User: The target is an ester cyclase from unclassified Ignavibacteria, possibly just one domain of it. The site mixes greasy side chains with loops whose backbone offers hydrogen bonds. How can a nanobody satisfy both?

Target sequence: MSVQENLKIAKAFYDEFNNRNFANVQKLVDDNAELKLIPFNAKFTGKEGYLQLSQGWANAFPDGRCHVTNIAASEDGAVAEFAGRGTQTGTFMSPGGDIMPTGKRVDVPFCDVFKIKNGKIVSYNSYFDSATFMKQLGLIPEKV

Starting nanobody: EVQLVESGGGLVQAGGSLRLSCVASGIDFSSNVMAWYRQPPGNERDWVATIFGPFTYYADSVKGRFTVSRDNAKNTLYLQMNSLEPEDTATYYCWDPWRKIWGQGTLVTVSS

Folding the sequences together gives this model.
């Protein structure tokens, strides 16, 4: 698997999400892929799991966008840094619980780690600071 | 009518423990974010802890001593307070940030 191909796959993951073309991203996801939101210990599996993950974010943040600042790729995968930006006007639903609409804007740094085999994402781990996320939503004080 | 009612406060010696409860009526707060705040005598209301599902967040002053938990079947939020210090003396309030509802408070007094 070429570094250039893996870079294109990781870039498409964000570009297609930003355009709400979830079916195009599902084509890049392996049927048995493990997709995780690490701070919330949430796990999703395969193409249907990607749809659940992406719809969860898009429902909570209808104006939500990933503003990618860096992608580094290897023969085995990629790492992407981006700012997740949006206003929470919908319920954030996850297997661990719901956050009701706060009306608050977030601008949270993320780091996503991809494993890619044979042109398919087989592993996706999303890292962010959940305390920062909760603070920006007004659920934890900005300064204690 | 929607209410949050705290209980379990009282007088306790330094080093002791108390468990506070906050019972919700007229609402179902399962899957919601809930919090504990406290107001020391003559001071502003301070954040203590926030719970979101299984995830908990604590003020630095209470980390390792206090544990927030919930029983959604009983619409009850708990605060287990261990290794209490005189500086923990305050009226403790539960808070529903979505509905913007405070409880009436329960007084905790920690003597030296």
């Amino acid at each position: 698997m070429s570094v250039q191909e893996n870079l294109k796959i990781a870039k498409a993951f964000y570009d297609e999400f930003n355009n709400r073309n979830f079916a195009n991203v599902q084509k890049l996801v392996d049927d048995n892929a493990e997709l995780k939101l690490i701070p919330f210990n949430a796990k999703f599996t395969g193409k249907e799991g990607y749809l659940q993950l992406s719809q969860g974010w898009a429902n909570a943040f209808p104006d939500g966008r990933c503003h990618v600042t860096n992608i580094a790729a290897s023969e085995d995968g990629a790492v992407a840094e981006f700012a997740g930006r949006g206003t929470q006007t919908g319920t954030f639903m996850s297997p661990g619980g719901d956050i009701m609409p706060t009306g608050k804007r977030v601008d949270v740094p993320f780091c996503d780690v991809f494993k890619i085999k044979n042109g398919k994402i087989v592993s996706y781990n999303s890292y962010f600071d959940s305390a920062t996320f909760m603070k920006q939503l007004g659920l934890i004080p900005e300064k204690v | 009518e929607v209410q949050l009612v705290e209980s379990g406060g009282g007088l306790v010696q330094a080093g002791g423990s108390l468990r506070l409860s906050c019972v919700a009526s007229g609402i179902d707060f399962s899957s919601n974010v809930m919090a504990w705040y406290r107001q020391p005598p003559g001071n502003e209301r301070d954040w203590v802890a926030t719970i979101f599902g299984p995830f908990t967040y604590y003020a630095d002053s209470v980390k390792g001593r206090f544990t927030v938990s919930r029983d959604n079947a009983k619409n009850t939020l708990y605060l287990q307070m261990n290794s209490l210090e005189p500086e923990d003396t305050a009226t403790y309030y539960c808070w529903d940030p979505w509905r913007k509802i405070w409880g009436q408070g329960t007084l905790v007094t920690v003597s030296s």

Reply: It has to cover nonpolar surface without leaving buried polar groups unpaired. All structures and outcomes here are model predictions, untested by experiment. Numbering runs sequentially along each chain, not by an antibody scheme.

At the start, the binder's CDR1 meets target Asp98 and Met134, CDR2 spans target Phe40, Ile99 and the helix around Met134, and CDR3 reaches target Met100 and Leu139. This design is the current lead, and substitutions are always in the binder.

User: What does Asn32Lys+Phe52Glu+Tyr57Phe do?

Reply: Predicted affinity decreases sharply, and no reliable binding pose emerges. In the lead, CDR2's Phe52 nestles among target Phe40, Gly97, Asp98, Ile99 and Met134, Tyr57 hydrogen-bonds to target Ser130, and CDR1's Asn32 only grazes the target. Burying glutamate in a mostly greasy hollow is probably costly, though the three effects cannot be separated.

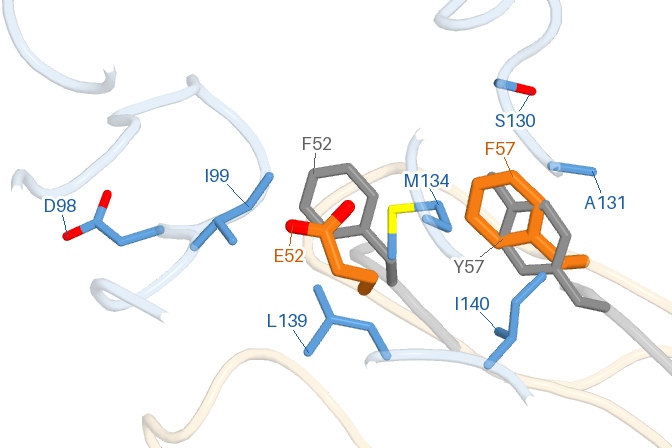
Phe52Glu and Tyr57Phe near target Asp98, Ile99, Ser130 and Met134, with old side chains gray, new ones orange and target residues blue. Only one of the repeated predictions is pictured each time, with dashes for its possible hydrogen bonds; a bond that most other predictions lack is treated as absent in the text.

User: How about Phe52Arg+Pro54Asn+Phe55Tyr, all in CDR2?

Reply: Predicted binding is far weaker, with no dependable placement of the nanobody. Pro54 originally touches target Gly96, and Phe55 leans on target Phe40. A positive charge may suit the Phe52 hollow no better than a negative one.

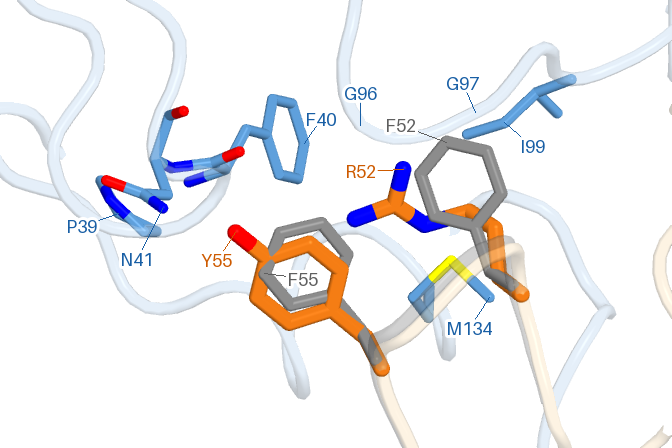
Phe52Arg and Phe55Tyr with target Phe40, Gly97, Ile99 and Met134.

User: And Val33Ile+Phe52Gln+Trp98Phe?

Reply: This is predicted to be strongly deleterious, and the pose is again uncertain. In the lead, CDR1's Val33 contacts target Met134 and Leu139, while CDR3's Trp98 rests against target Met100. Both stay hydrophobic, so trading the ring at 52 for a polar amide is the likelier cause.

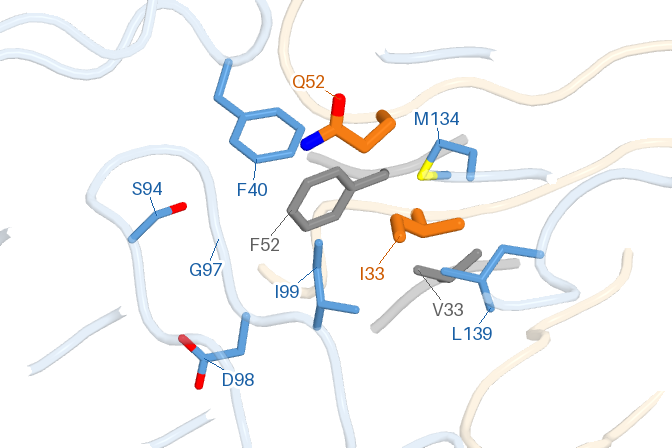
Phe52Gln and Val33Ile with target Phe40, Ile99, Met134 and Leu139.

User: What happens with Ser31Pro+Phe52Ile+Phe55Met?

Reply: The design is predicted to bind more weakly. Ile52 touches target Ile99, Met134 and Leu139 but no longer Phe40 or the Gly97–Asp98 stretch, suggesting that hydrophobicity cannot replace a ring's shape. In CDR1, Pro31 lacks an amide hydrogen and loses serine's backbone hydrogen bond to target Asp98. Met55 keeps contact with target Phe40 and adds Met134.

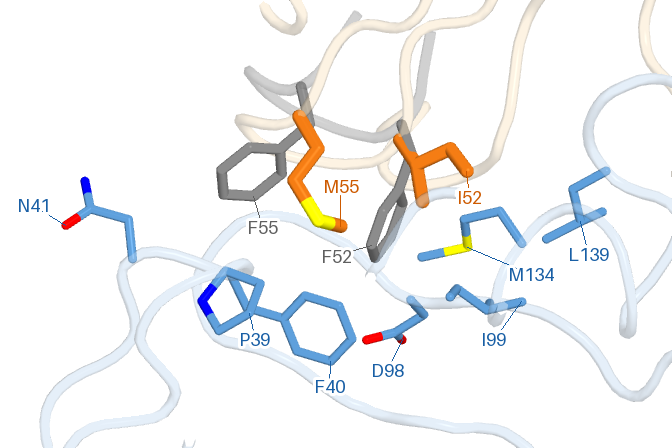
Phe52Ile and Phe55Met with target Phe40, Ile99, Met134 and Leu139.

User: What about Ser31Arg alone?

Reply: Predicted affinity increases, and this becomes the current lead. Arg31 keeps the backbone bond to target Asp98, adds a salt bridge to it, and hydrogen-bonds to the backbone of target Ser94 and Pro95. A long, cationic donor seems well matched to this loop's carboxylate and carbonyls, even though binder Pro54 loosens from target Gly96.

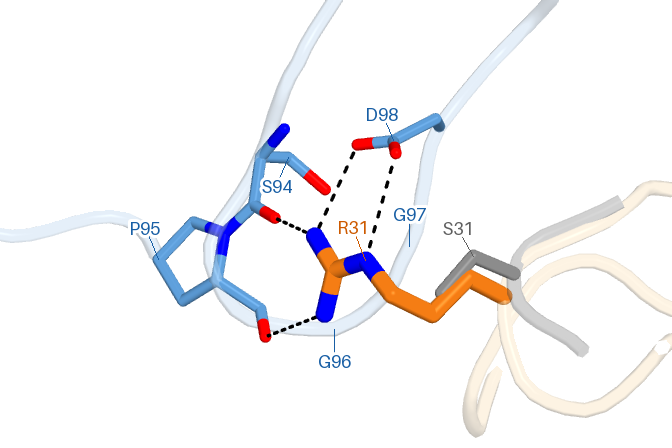
Ser31Arg with target Ser94, Pro95, Gly97 and Asp98.

User: With Arg31 in place, how does Val33Pro+Phe52Arg fare?

Reply: Predicted binding is much weaker, and the model cannot settle on a complex. Arginine again replaces the ring in the hollow, while proline may distort the backbone where Val33 meets target Met134 and Leu139. Either could be responsible.

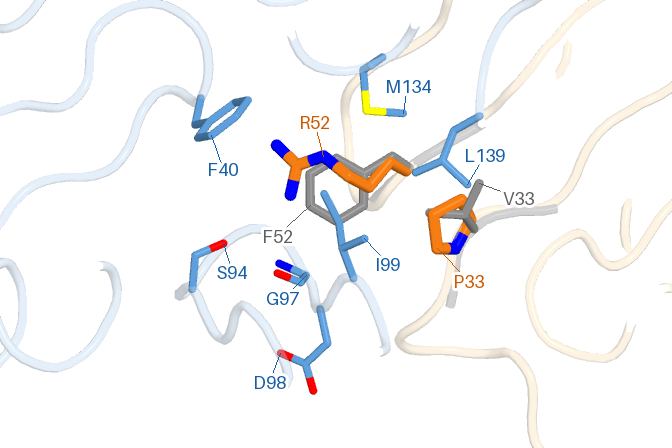
Phe52Arg and Val33Pro with target Phe40, Ile99, Met134 and Leu139.

User: What does Met34Leu+Pro54Gly+Phe55Ala give?

Reply: It is predicted to be beneficial and takes over as the current lead. Ala55 still touches target Phe40, Gly54 brushes Phe40 and Asn41 instead of Gly96, and CDR1's residue 34 has no steady target contact before or after. Some interactions disappear, including binder Thr50's hydrogen bond to the target Leu139 backbone and Arg31's to Pro95, so the contacts do not explain the gain. A less bulky CDR2 tip may seat more easily.

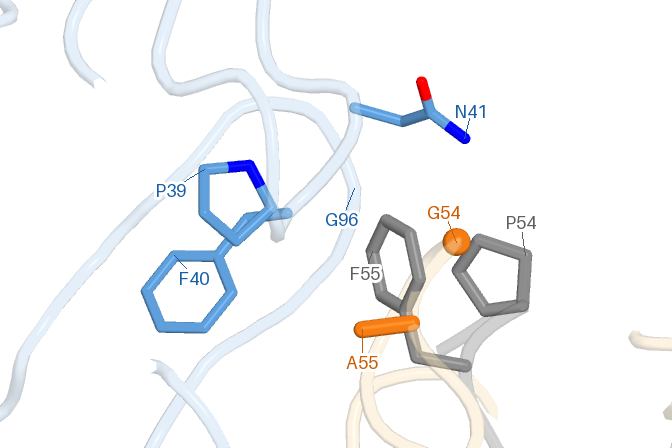
Phe55Ala and Pro54Gly with target Pro39, Phe40, Asn41 and Gly96.

User: And Trp98His in CDR3?

Reply: The substitution is predicted to be neutral, so the lead stays. Histidine retains tryptophan's contact with target Met100 and also touches Ile99. The large indole appears dispensable.

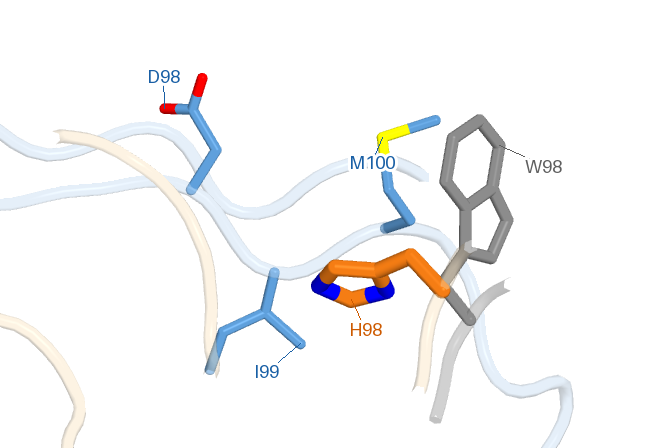
Trp98His with target Asp98, Ile99 and Met100.

User: What follows from Arg31Asp+Asn32Val?

Reply: Predicted affinity decreases. Asp31 keeps the backbone bond to target Asp98 but loses the salt bridge and the bond to target Ser94, and it puts like charges close together. Residue 32 only skims Asp98 either way, so position 31 probably drives the loss.

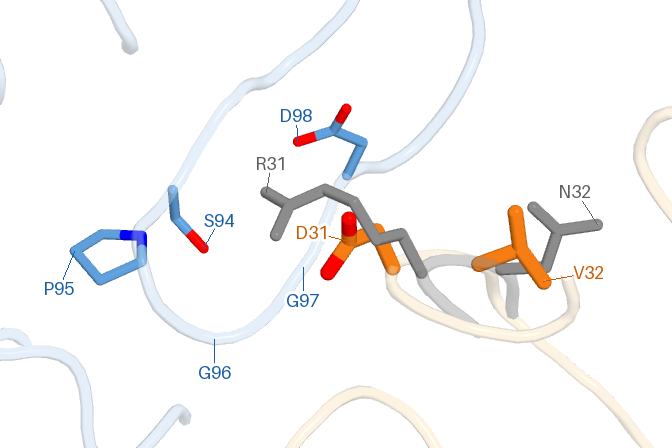
Arg31Asp and Asn32Val with target Ser94, Pro95, Gly97 and Asp98.

User: How does Phe52Thr+Tyr57Met+Pro97Leu do?

Reply: It is predicted to bind far more weakly, without a trustworthy pose. Gone are the Phe52 ring, which in this lead also reaches target Phe92, and the Tyr57 ring lying across target Ala131, Met134 and Ile140. CDR3's Pro97, a partner of target Leu139, changes too, so the cause cannot be pinned to one position.

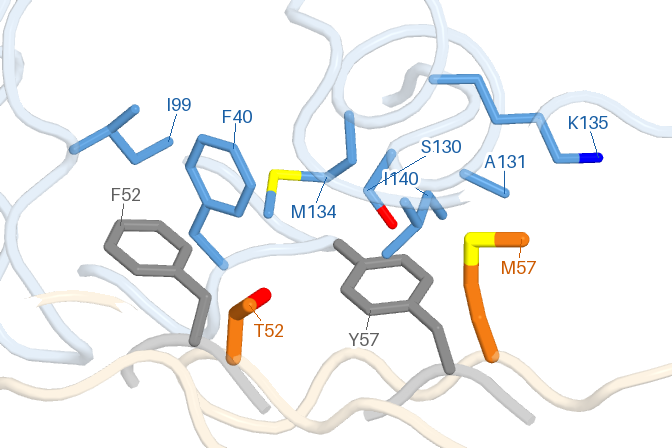
Phe52Thr and Tyr57Met with target Phe40, Ile99, Ser130, Met134 and Ile140.

User: What about Phe52Gln+Gly54Leu+Tyr57Phe?

Reply: Predicted affinity decreases greatly. Gln52 touches target Ile99 and Met134 but gives up Phe40, Phe92, Gly97 and Asp98. Phe57 preserves tyrosine's packing without its hydrogen bond to target Ser130, and Leu54 settles against target Asn41. The poorly filled hollow and missing hydroxyl may both contribute.

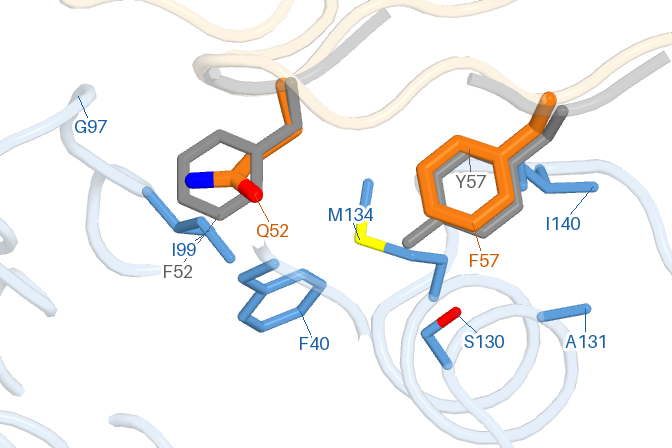
Phe52Gln and Tyr57Phe with target Phe40, Ile99, Ser130 and Met134.

User: And Tyr57Phe+Trp98Asn?

Reply: The pair is predicted to be deleterious. Asn98 stays against target Met100 and gains hydrogen bonds to the backbone of target Asp98 and Met100. However, Phe57 cannot bond to target Ser130, and binder Val33 loses target Met134 and Leu139, although Phe52 regains Met134. The lost hydroxyl is a plausible cause, but it is not isolated.

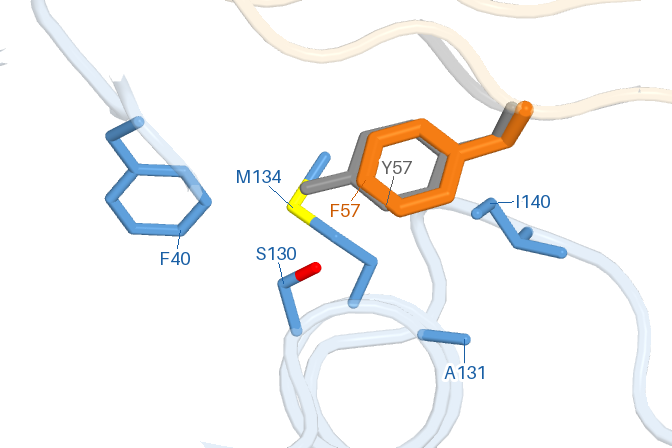
Tyr57Phe with target Ser130, Ala131, Met134 and Ile140.

User: What does Phe29Ile+Trp98Gln do?

Reply: Predicted binding is stronger, making this the current lead. Where tryptophan touches only target Met100, Gln98 contacts Ile99, Met100 and Leu139 and hydrogen-bonds to the Met100 backbone. Glutamine may have the length to combine packing with polar pairing. Elsewhere, Gly54 gains a backbone bond to target Phe40, Arg31 recovers its bond to target Pro95, and Phe52 again meets target Met134. CDR1's residue 29 has no steady target contact either way but could reshape its loop, so the credit belongs to the pair.

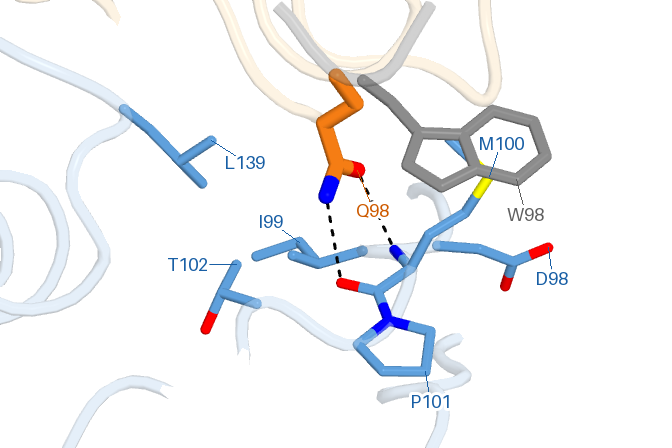
Trp98Gln with target Ile99, Met100 and Leu139.

User: How about Gly54Ile+Ala55Leu+Gln98His?

Reply: This design is predicted to bind more weakly. His98 keeps target Ile99 and Met100 but loses Leu139 and the backbone hydrogen bond. Ile54 meets target Asn41 instead of bonding to Phe40, Leu55 still touches Phe40, and binder Phe52 slips from target Phe92. Extra bulk at the CDR2 tip may add to the cost of losing glutamine.

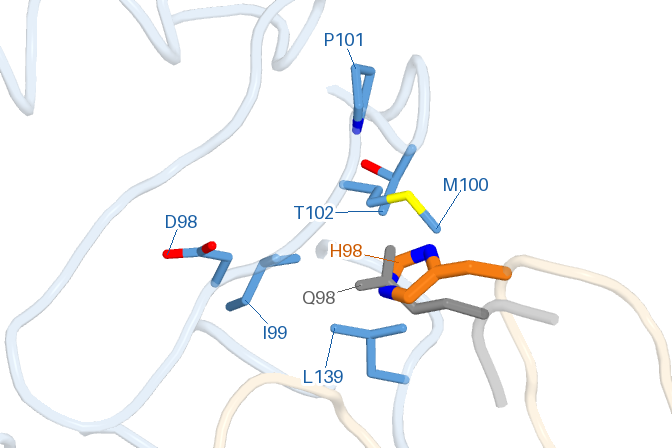
Gln98His with target Ile99, Met100 and Leu139.

User: What happens with Phe52Tyr?

Reply: Predicted affinity is essentially unchanged, and the lead keeps phenylalanine. Tyrosine preserves the ring's contacts and adds hydrogen bonds to target Ser94 and the Gly97 backbone. These may merely repay the cost of stripping water from the hydroxyl.

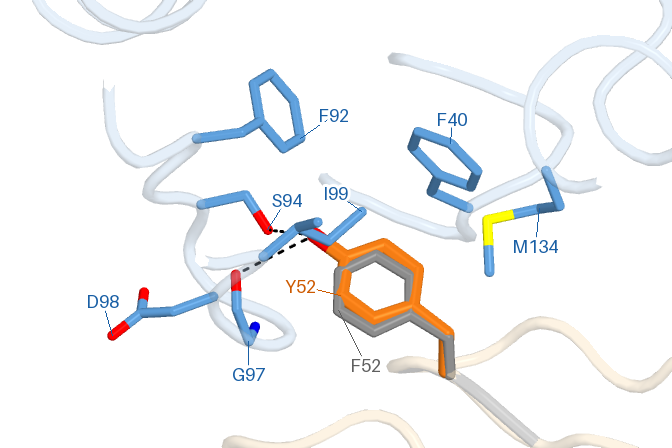
Phe52Tyr with target Phe40, Phe92, Ser94, Gly97 and Ile99.

User: And Gly54Pro?

Reply: It is predicted to be neutral, leaving the lead as it is. Proline exchanges glycine's backbone bond to target Phe40 for packing against Phe40 and Asn41. Since restoring it makes no clear difference, the earlier gain from Met34Leu+Pro54Gly+Phe55Ala may owe more to the other two substitutions.

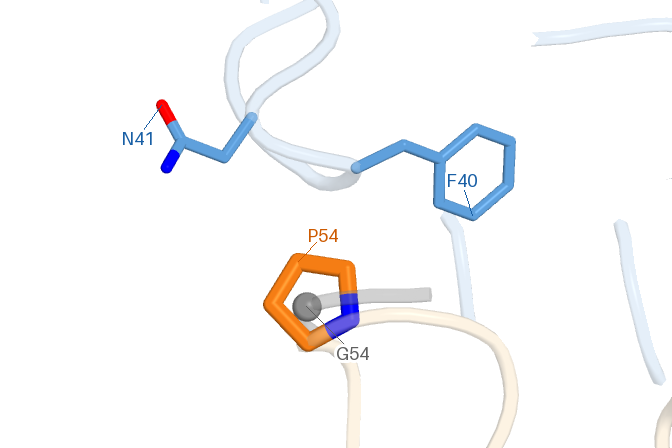
Gly54Pro with target Phe40 and Asn41.

User: Which design is best overall?

Reply: The current lead, carrying Phe29Ile+Ser31Arg+Met34Leu+Pro54Gly+Phe55Ala+Trp98Gln. It is predicted to bind far more tightly than the starting nanobody, with a confidently modelled interface.

Final sequence: EVQLVESGGGLVQAGGSLRLSCVASGIDISRNVLAWYRQPPGNERDWVATIFGGATYYADSVKGRFTVSRDNAKNTLYLQMNSLEPEDTATYYCWDPQRKIWGQGTLVTVSS

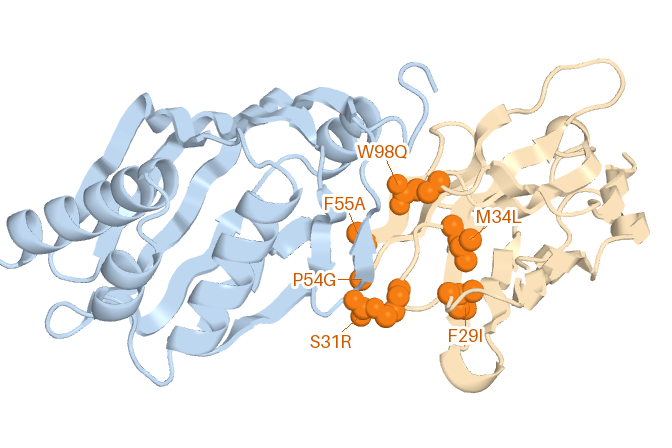
The whole final complex, with the target pale blue, the binder pale orange and side chains that differ from the start as orange spheres.

User: So what does this target want from a binder?

Reply: The predictions favor an aromatic ring, phenylalanine or tyrosine, at binder position 52, filling the hollow lined by target Phe40, Phe92, Ile99 and Met134. Around it they favor polar groups with defined partners: Arg31 for target Asp98 and its loop, Tyr57 for target Ser130, and probably Gln98 for the target Met100 backbone. Binder Val33, Pro97 and framework Trp47 cover the greasy patch of target Met134, Leu139 and Ile140. At the CDR2 tip, compact residues look best: glycine or proline at 54 and alanine at 55.

The predictions disfavor nonaromatic residues at 52, especially charged or polar ones, along with aspartate or proline at 31, loss of the Tyr57 hydroxyl, and bulky aliphatic side chains at 54. Those warnings are inferences, because each comes from designs with several substitutions.